# Binder variants against a methyltransferase DNA-binding domain protein

The target is a methylated-DNA-[protein]-cysteine S-methyltransferase DNA binding domain-containing protein from the Terrabacteria group. Its site combines a helical face of aromatic and charged side chains with a short strand and nearby loops.

Target sequence: MTNCIFLIPSFVRPARLVRRVRYVRGWRLFVARVHALVCAVPKGRVVTYGQIARLAGRPRAAREVGWIAHAGGDGIPWQRVVNRTGGLASGYSGGRTGHRRALARDGVRAGSEDRVDLSAYQWWPDHQTARCLGLPQEAMAALAAPANRVRQAAGRRR

Starting minibinder, 84 residues: SFEGFLELFRFLSELDMDPSILFRLIARLVKEGKSPKTIARIVAKVLRENGFEVDEEKLLRGLLTEENLKEFYEQFEKLDKDFQ

Modelled complex:
Amino acid sequence: MTNCIFLIPSFVRPARLVRRVRYVRGWRLFVARVHALVCAVPKGRVVTYGQIARLAGRPRAAREVGWIAHAGGDGIPWQRVVNRTGGLASGYSGGRTGHRRALARDGVRAGSEDRVDLSAYQWWPDHQTARCLGLPQEAMAALAAPANRVRQAAGRRR
Amino acid sequence: SFEGFLELFRFLSELDMDPSILFRLIARLVKEGKSPKTIARIVAKVLRENGFEVDEEKLLRGLLTEENLKEFYEQFEKLDKDFQ
């Protein structure tokens, strides 16, 4: 059990709460979901920033996933996250070369253009994994859509 | 160095705020050549609109320093291209 106590800087304090503040989705919950999803990606597989954003409940937040990845975190396999075309990150430790090397240690081969073949390597969690991760209902619904999962797995073999 | 990026990222994460609006705002203001004092004033206004009491001078001296803003902007621009 992990208790995350975040310190608010001494120059910023919460004001008296107003009711509309309760409708803002929590950023820390999103960050925690992103971390958990990336940690769940098996060795030898990859995901995209946009895929993670969608599964974590903010489908338009791919850039924010990128910022979370850049901020890092102990033991999180950030090498397994690539862009929507399979491209490696210049912001990874050691640049794109470092990213390619880290992926090679996972058994993931990037091509000559620093791109991973998503049809060969892209991973989606199964429903049980998504439940264990506590993903939002929108993500659970997206994973239950059989055409997307079946076609993504089958169609990449052409 | 990316320490200025990390400091701003951690700051907003500790407030449970989505950094999207403030990161883009700060990056734009840095690009326009605004002073750290002007940026701190604008950021403090946004934080107050989101329900925080803000000591603007401490924000300027503790977080929105010229060095942190420069480092943040360099990393923000670099990363904007990588994570689509």

The helical face includes target W27, R63, W67 and H70, and the strand runs from V12 to P14. All structures and outcomes here are computed predictions, with no experiment behind them. Every change is in the binder, and the starting design is the first running best.

## 1. F to A at position 83

Binder F83, in helix 5, rests against target Y49, R63 and G66. The predicted effect of changing it to A is that binding gets much weaker. A83 reaches only R63, which suggests that a methyl group leaves empty a hollow the ring fills.

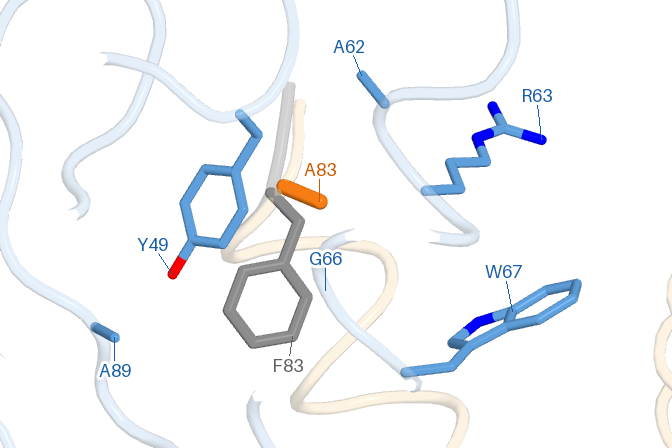
F to A at position 83, with the old side chain gray, the new one orange, and target residues including Y49, R63 and G66 blue. Here and below, any dashes link polar atoms that lie close in one sampled model; the text follows the consensus of the predictions, so the two can differ.

## 2. S to R at position 13

Binder S13, in helix 1, hydrogen bonds to target W27. Set against the running best, the R variant is predicted to bind far more weakly. R13 bonds to the backbone of target G72 instead, and the binder shifts. Arginine is probably too long for the space beside W27.

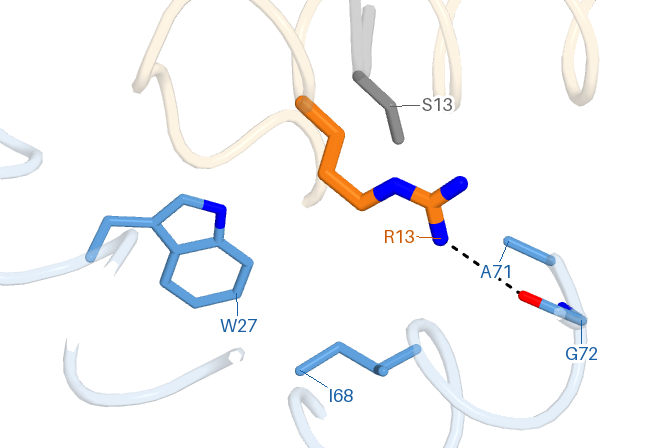
S to R at position 13, near target W27, A71 and G72.

## 3. D to N at position 18

Binder loop residue D18 touches target W27 and forms a salt bridge with R58, but also lies near the negative E64. Changing it to N makes the design bind better in the prediction, and this mutant becomes the running best.

N18 keeps the W27 contact. Relief from repulsion by E64 plausibly outweighs the lost salt bridge. Helix 1 also trades contacts: binder F2 and L6 take over target W67 and H70 from binder F5, and binder R10 bonds to the backbone of target A71.

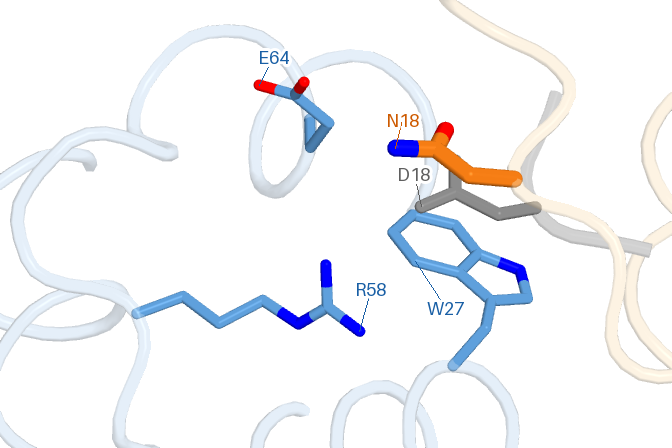
D to N at position 18, near target W27, R58 and E64.

## 4. D to M at position 16, E to V at position 53

Binder loop residue D16 hydrogen bonds to the backbone of target W27 and R28. E53, on the binder's strand, holds target R13 by a backbone bond and a salt bridge. This variant is expected to bind much less tightly than the running best.

M16 lies against target V24 and R28 without those hydrogen bonds, and binder S13 releases target W27. V53 retains the strand pairing but loses the salt bridge. Either change could be responsible.

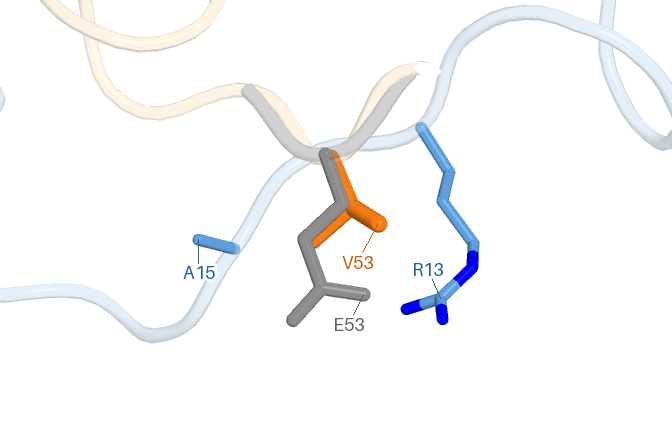
E to V at position 53, beside target R13 and A15.

## 5. D to Y at position 16, P to I at position 19

Binder D16 bonds to the target backbone, while P19, in helix 2, leans on target W27. After both changes, the binder is predicted to bind far more loosely. Y16 meets target V24 and R28, I19 has no lasting contact, and the bond from binder S13 disappears again. A disturbed fit around W27 may explain the drop.

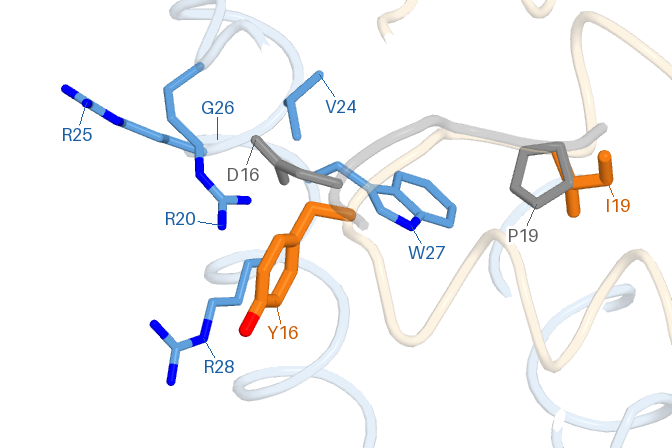
D to Y at position 16 and P to I at position 19, near target V24, W27 and R28.

## 6. E to Y at position 14, D to W at position 16

Binder E14, in helix 1, bonds through its backbone to target R28, also a partner of D16. The modelled complex bearing both changes is much looser than with the running best.

Y14 preserves its backbone bond, while W16 moves to target P14, R19, Y23 and V24. Bulk at position 16 is a recurring suspect, though it is never tested alone.

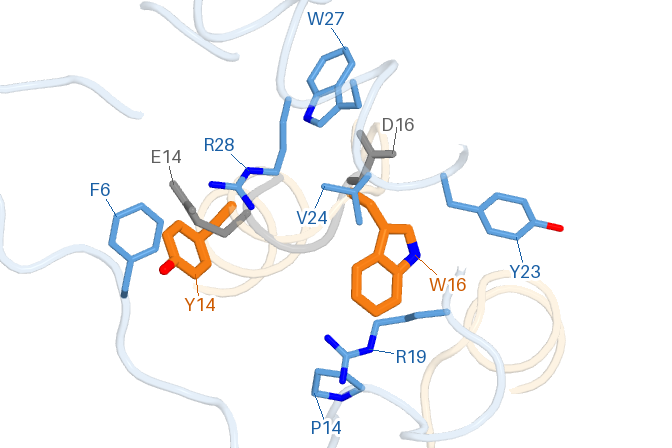
E to Y at position 14 and D to W at position 16, with target P14, Y23, V24 and R28.

## 7. M to S at position 17

Binder loop residue M17 only grazes target W27. The computed effect of changing it to S is that binding gets weaker. S17 grazes W27 too, so the contacts do not explain the loss.

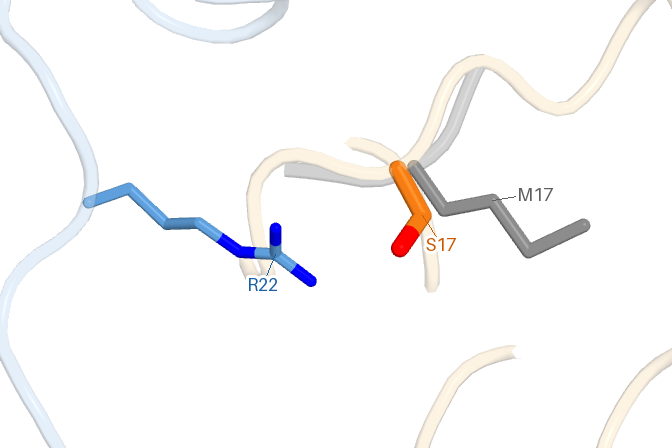
M to S at position 17, with target R22.

## 8. E to I at position 3

Binder E3, early in helix 1, has no stable target partner. Versus the running best, the I variant is expected to bind more weakly. I3 has no partner either, but the binder shifts, and helix 1 returns to its starting contacts with target W67, H70 and A71. The cost therefore seems indirect.

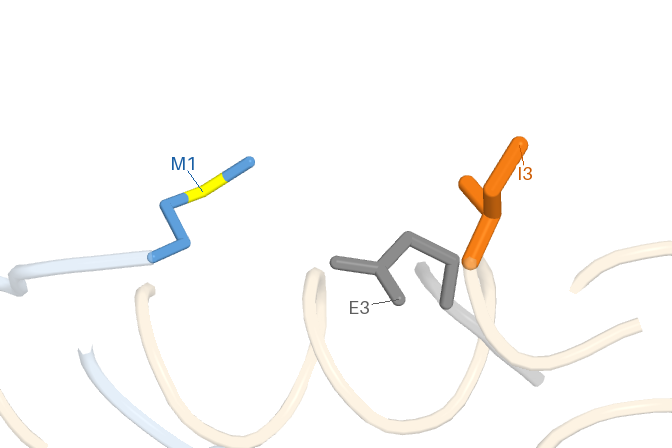
E to I at position 3, with target M1.

## 9. E to L at position 7

Binder E7, in helix 1, brushes target I5 and I8. Changing it to L leaves the modelled binding about the same, and the change is not kept. L7 only skims I8, probably burying too little surface to gain from being nonpolar.

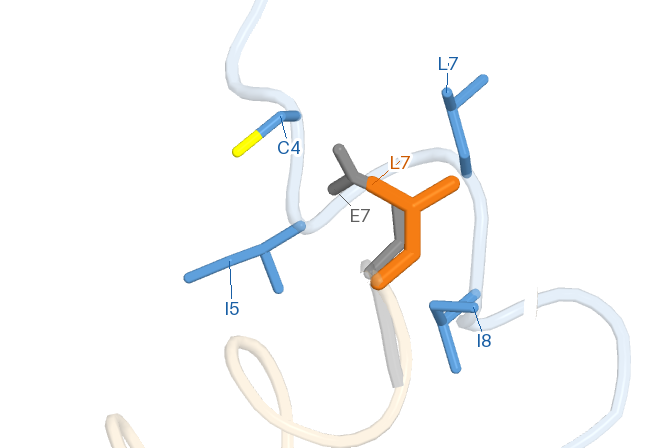
E to L at position 7, near target I5 and I8.

## 10. G to P at position 4, F to I at position 52

Binder G4, in helix 1, scarcely reaches target I8, and strand residue F52 covers target V12 and R13. This variant is expected to bind about as well as the running best, which stays in place.

P4 makes no persistent contact, and I52 retains only V12. Binder G51 loses its backbone bond to target A15, but new contacts, such as binder L8 with target F11, may compensate.

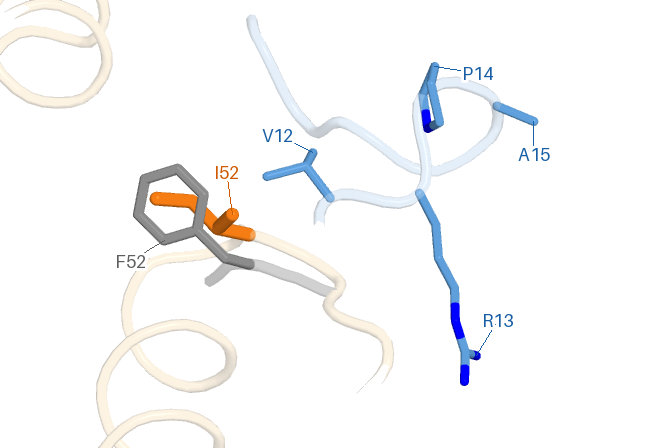
F to I at position 52, beside target V12, R13, P14 and A15.

## 11. E to D at position 14, L to A at position 79

Binder E14 bonds to target R28, and L79, in helix 5, sits against target W67, H70 and G91. After these changes, the binder is predicted to bind more loosely. D14 keeps the backbone bond, whereas A79 touches only H70. Lost packing at 79 is the more plausible cause, although it is not isolated.

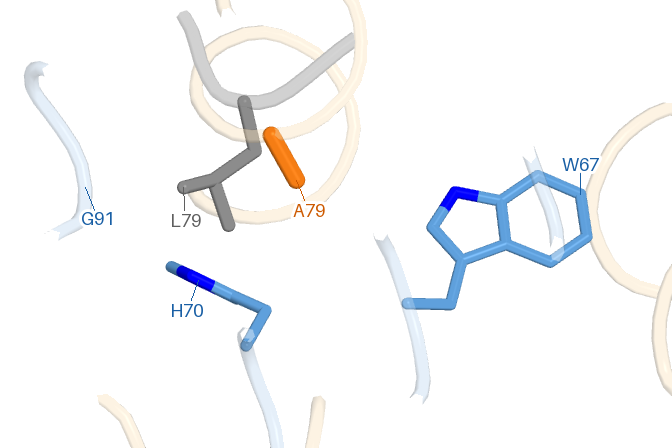
L to A at position 79, near target W67, H70 and G91.

## 12. L to M at position 6, D to G at position 16

Binder L6, in helix 1, touches target H70, and D16 bonds to the backbone of target W27 and R28. The complex bearing both changes is predicted to be tighter than with the running best, and both are carried forward alongside N18.

M6 spreads across target W67, H70 and A71, perhaps helped by its flexible chain. G16 makes only faint contact with target Y23, W27 and R28. Neither change can be credited alone, but the D16 bonds appear dispensable here, so their loss may matter less than added bulk in the earlier mutants.

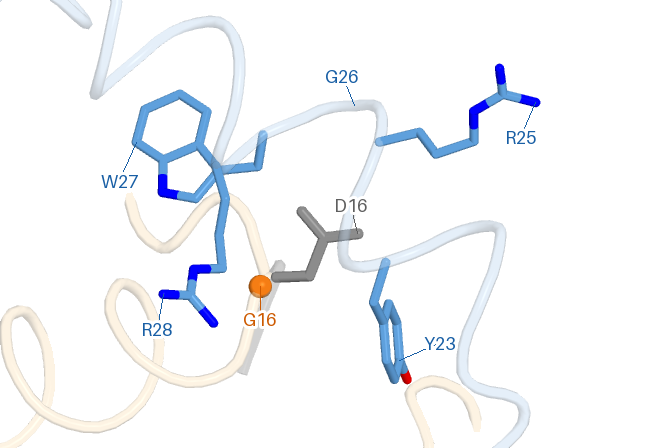
D to G at position 16, near target Y23, W27 and R28.

## 13. M to T at position 6, L to S at position 79

Binder M6 and L79 both cover target W67 and H70, and M6 also reaches A71. The expected effect of this pair of changes is that binding gets much weaker. T6 retains only A71, and S79 touches and hydrogen bonds to W67 but leaves H70. Short polar side chains seem to cover these rings poorly.

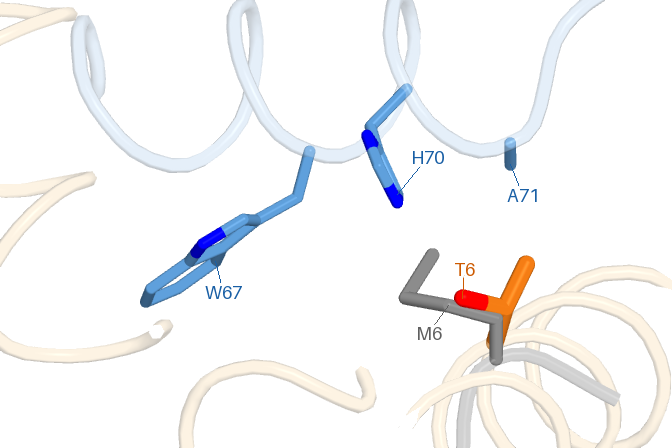
M to T at position 6, near target W67, H70 and A71.

## 14. G to F at position 62

Binder G62, in helix 4, lies just within reach of target C4. The F variant and the running best are predicted to bind about the same, so G stays. F62 meets target F11, but this aromatic contact apparently adds little.

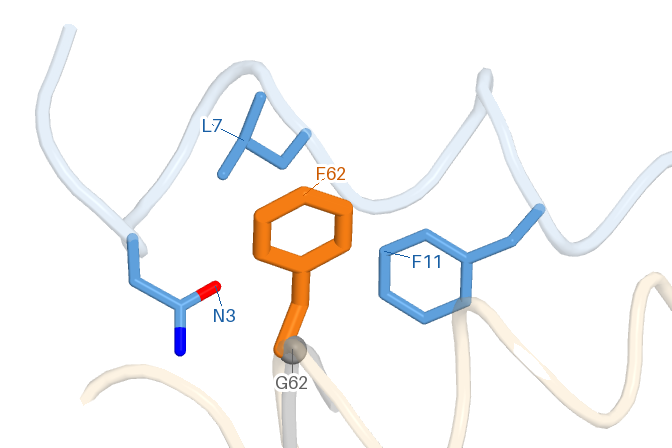
G to F at position 62, near target N3, L7 and F11.

## 15. L to N at position 15, F to Y at position 83

Binder L15, in helix 1, touches target P14, and F83 lies against target Y49, R63, G66 and W67. Together, the changes make the design bind no differently in the prediction, and neither is kept.

N15 largely withdraws from P14. Y83 preserves the ring's packing and adds hydrogen bonds to target H70 and the R63 backbone. Both changes may be neutral, or a gain may offset a loss.

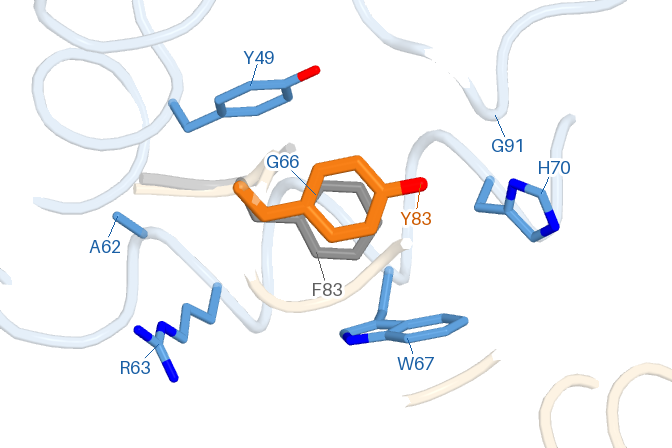
F to Y at position 83, with target Y49, R63, W67 and H70.

## 16. E to K at position 53, D to P at position 80

Binder E53 forms a salt bridge with target R13, as D80, in helix 5, does with target R63. This variant is expected to bind far less tightly than the running best.

Both bridges vanish, although K53 keeps the backbone pairing and P80 touches target R63 and W67. A positive charge beside R13 and a proline within a helix could each add to the cost.

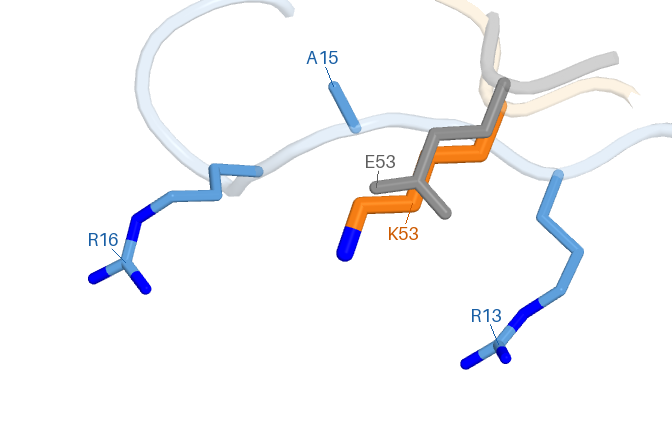
E to K at position 53, beside target R13, A15 and R16.

## 17. L to I at position 79, D to P at position 80

Binder L79 rests on target W67 and H70, and D80 pairs with target R63. After both changes, the binder is predicted to bind much more loosely. I79 loses H70, P80 loses the salt bridge, and binder M6 leaves target W67. Proline may distort helix 5, but its share cannot be separated from that of isoleucine.

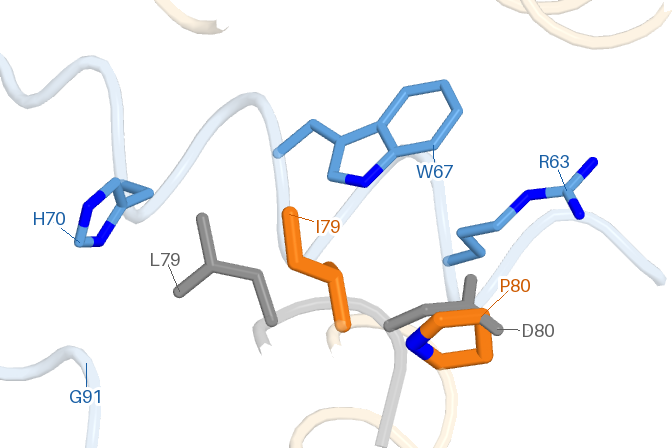
L to I at position 79 and D to P at position 80, near target R63, W67 and H70.

## What this target wants from a binder

The overall best is mutant 12, which carries L to M at position 6, D to G at position 16 and D to N at position 18. It is predicted to bind far better than the start, with a confidently modelled interface.

Final sequence: SFEGFMELFRFLSELGMNPSILFRLIARLVKEGKSPKTIARIVAKVLRENGFEVDEEKLLRGLLTEENLKEFYEQFEKLDKDFQ

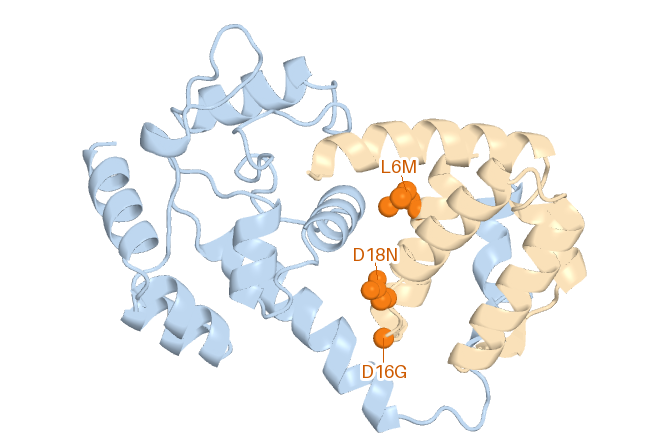
The whole final complex, with the target pale blue, the binder pale orange and side chains that differ from the start as orange spheres.

The predictions favor nonpolar cover over the target's helical face: M at binder position 6 and L at 79 against target W67 and H70, and an aromatic ring at 83 against target Y49 and R63. Around target W27, they favor a small hydrogen-bonding side chain at binder position 13, neutral N at 18 and, in combination with M6, G at 16. They also support keeping the strand pairing and the acids at binder positions 53 and 80, opposite target R13 and R63, though that evidence comes from paired changes.

They disfavor R at binder position 13 and A at 83 and, less certainly, bulk at 16, small side chains at 79 and proline at 80. Binder E3 and M17 are worth retaining despite their minimal contact, while extra nonpolar surface at 7 or 62 brings no predicted gain.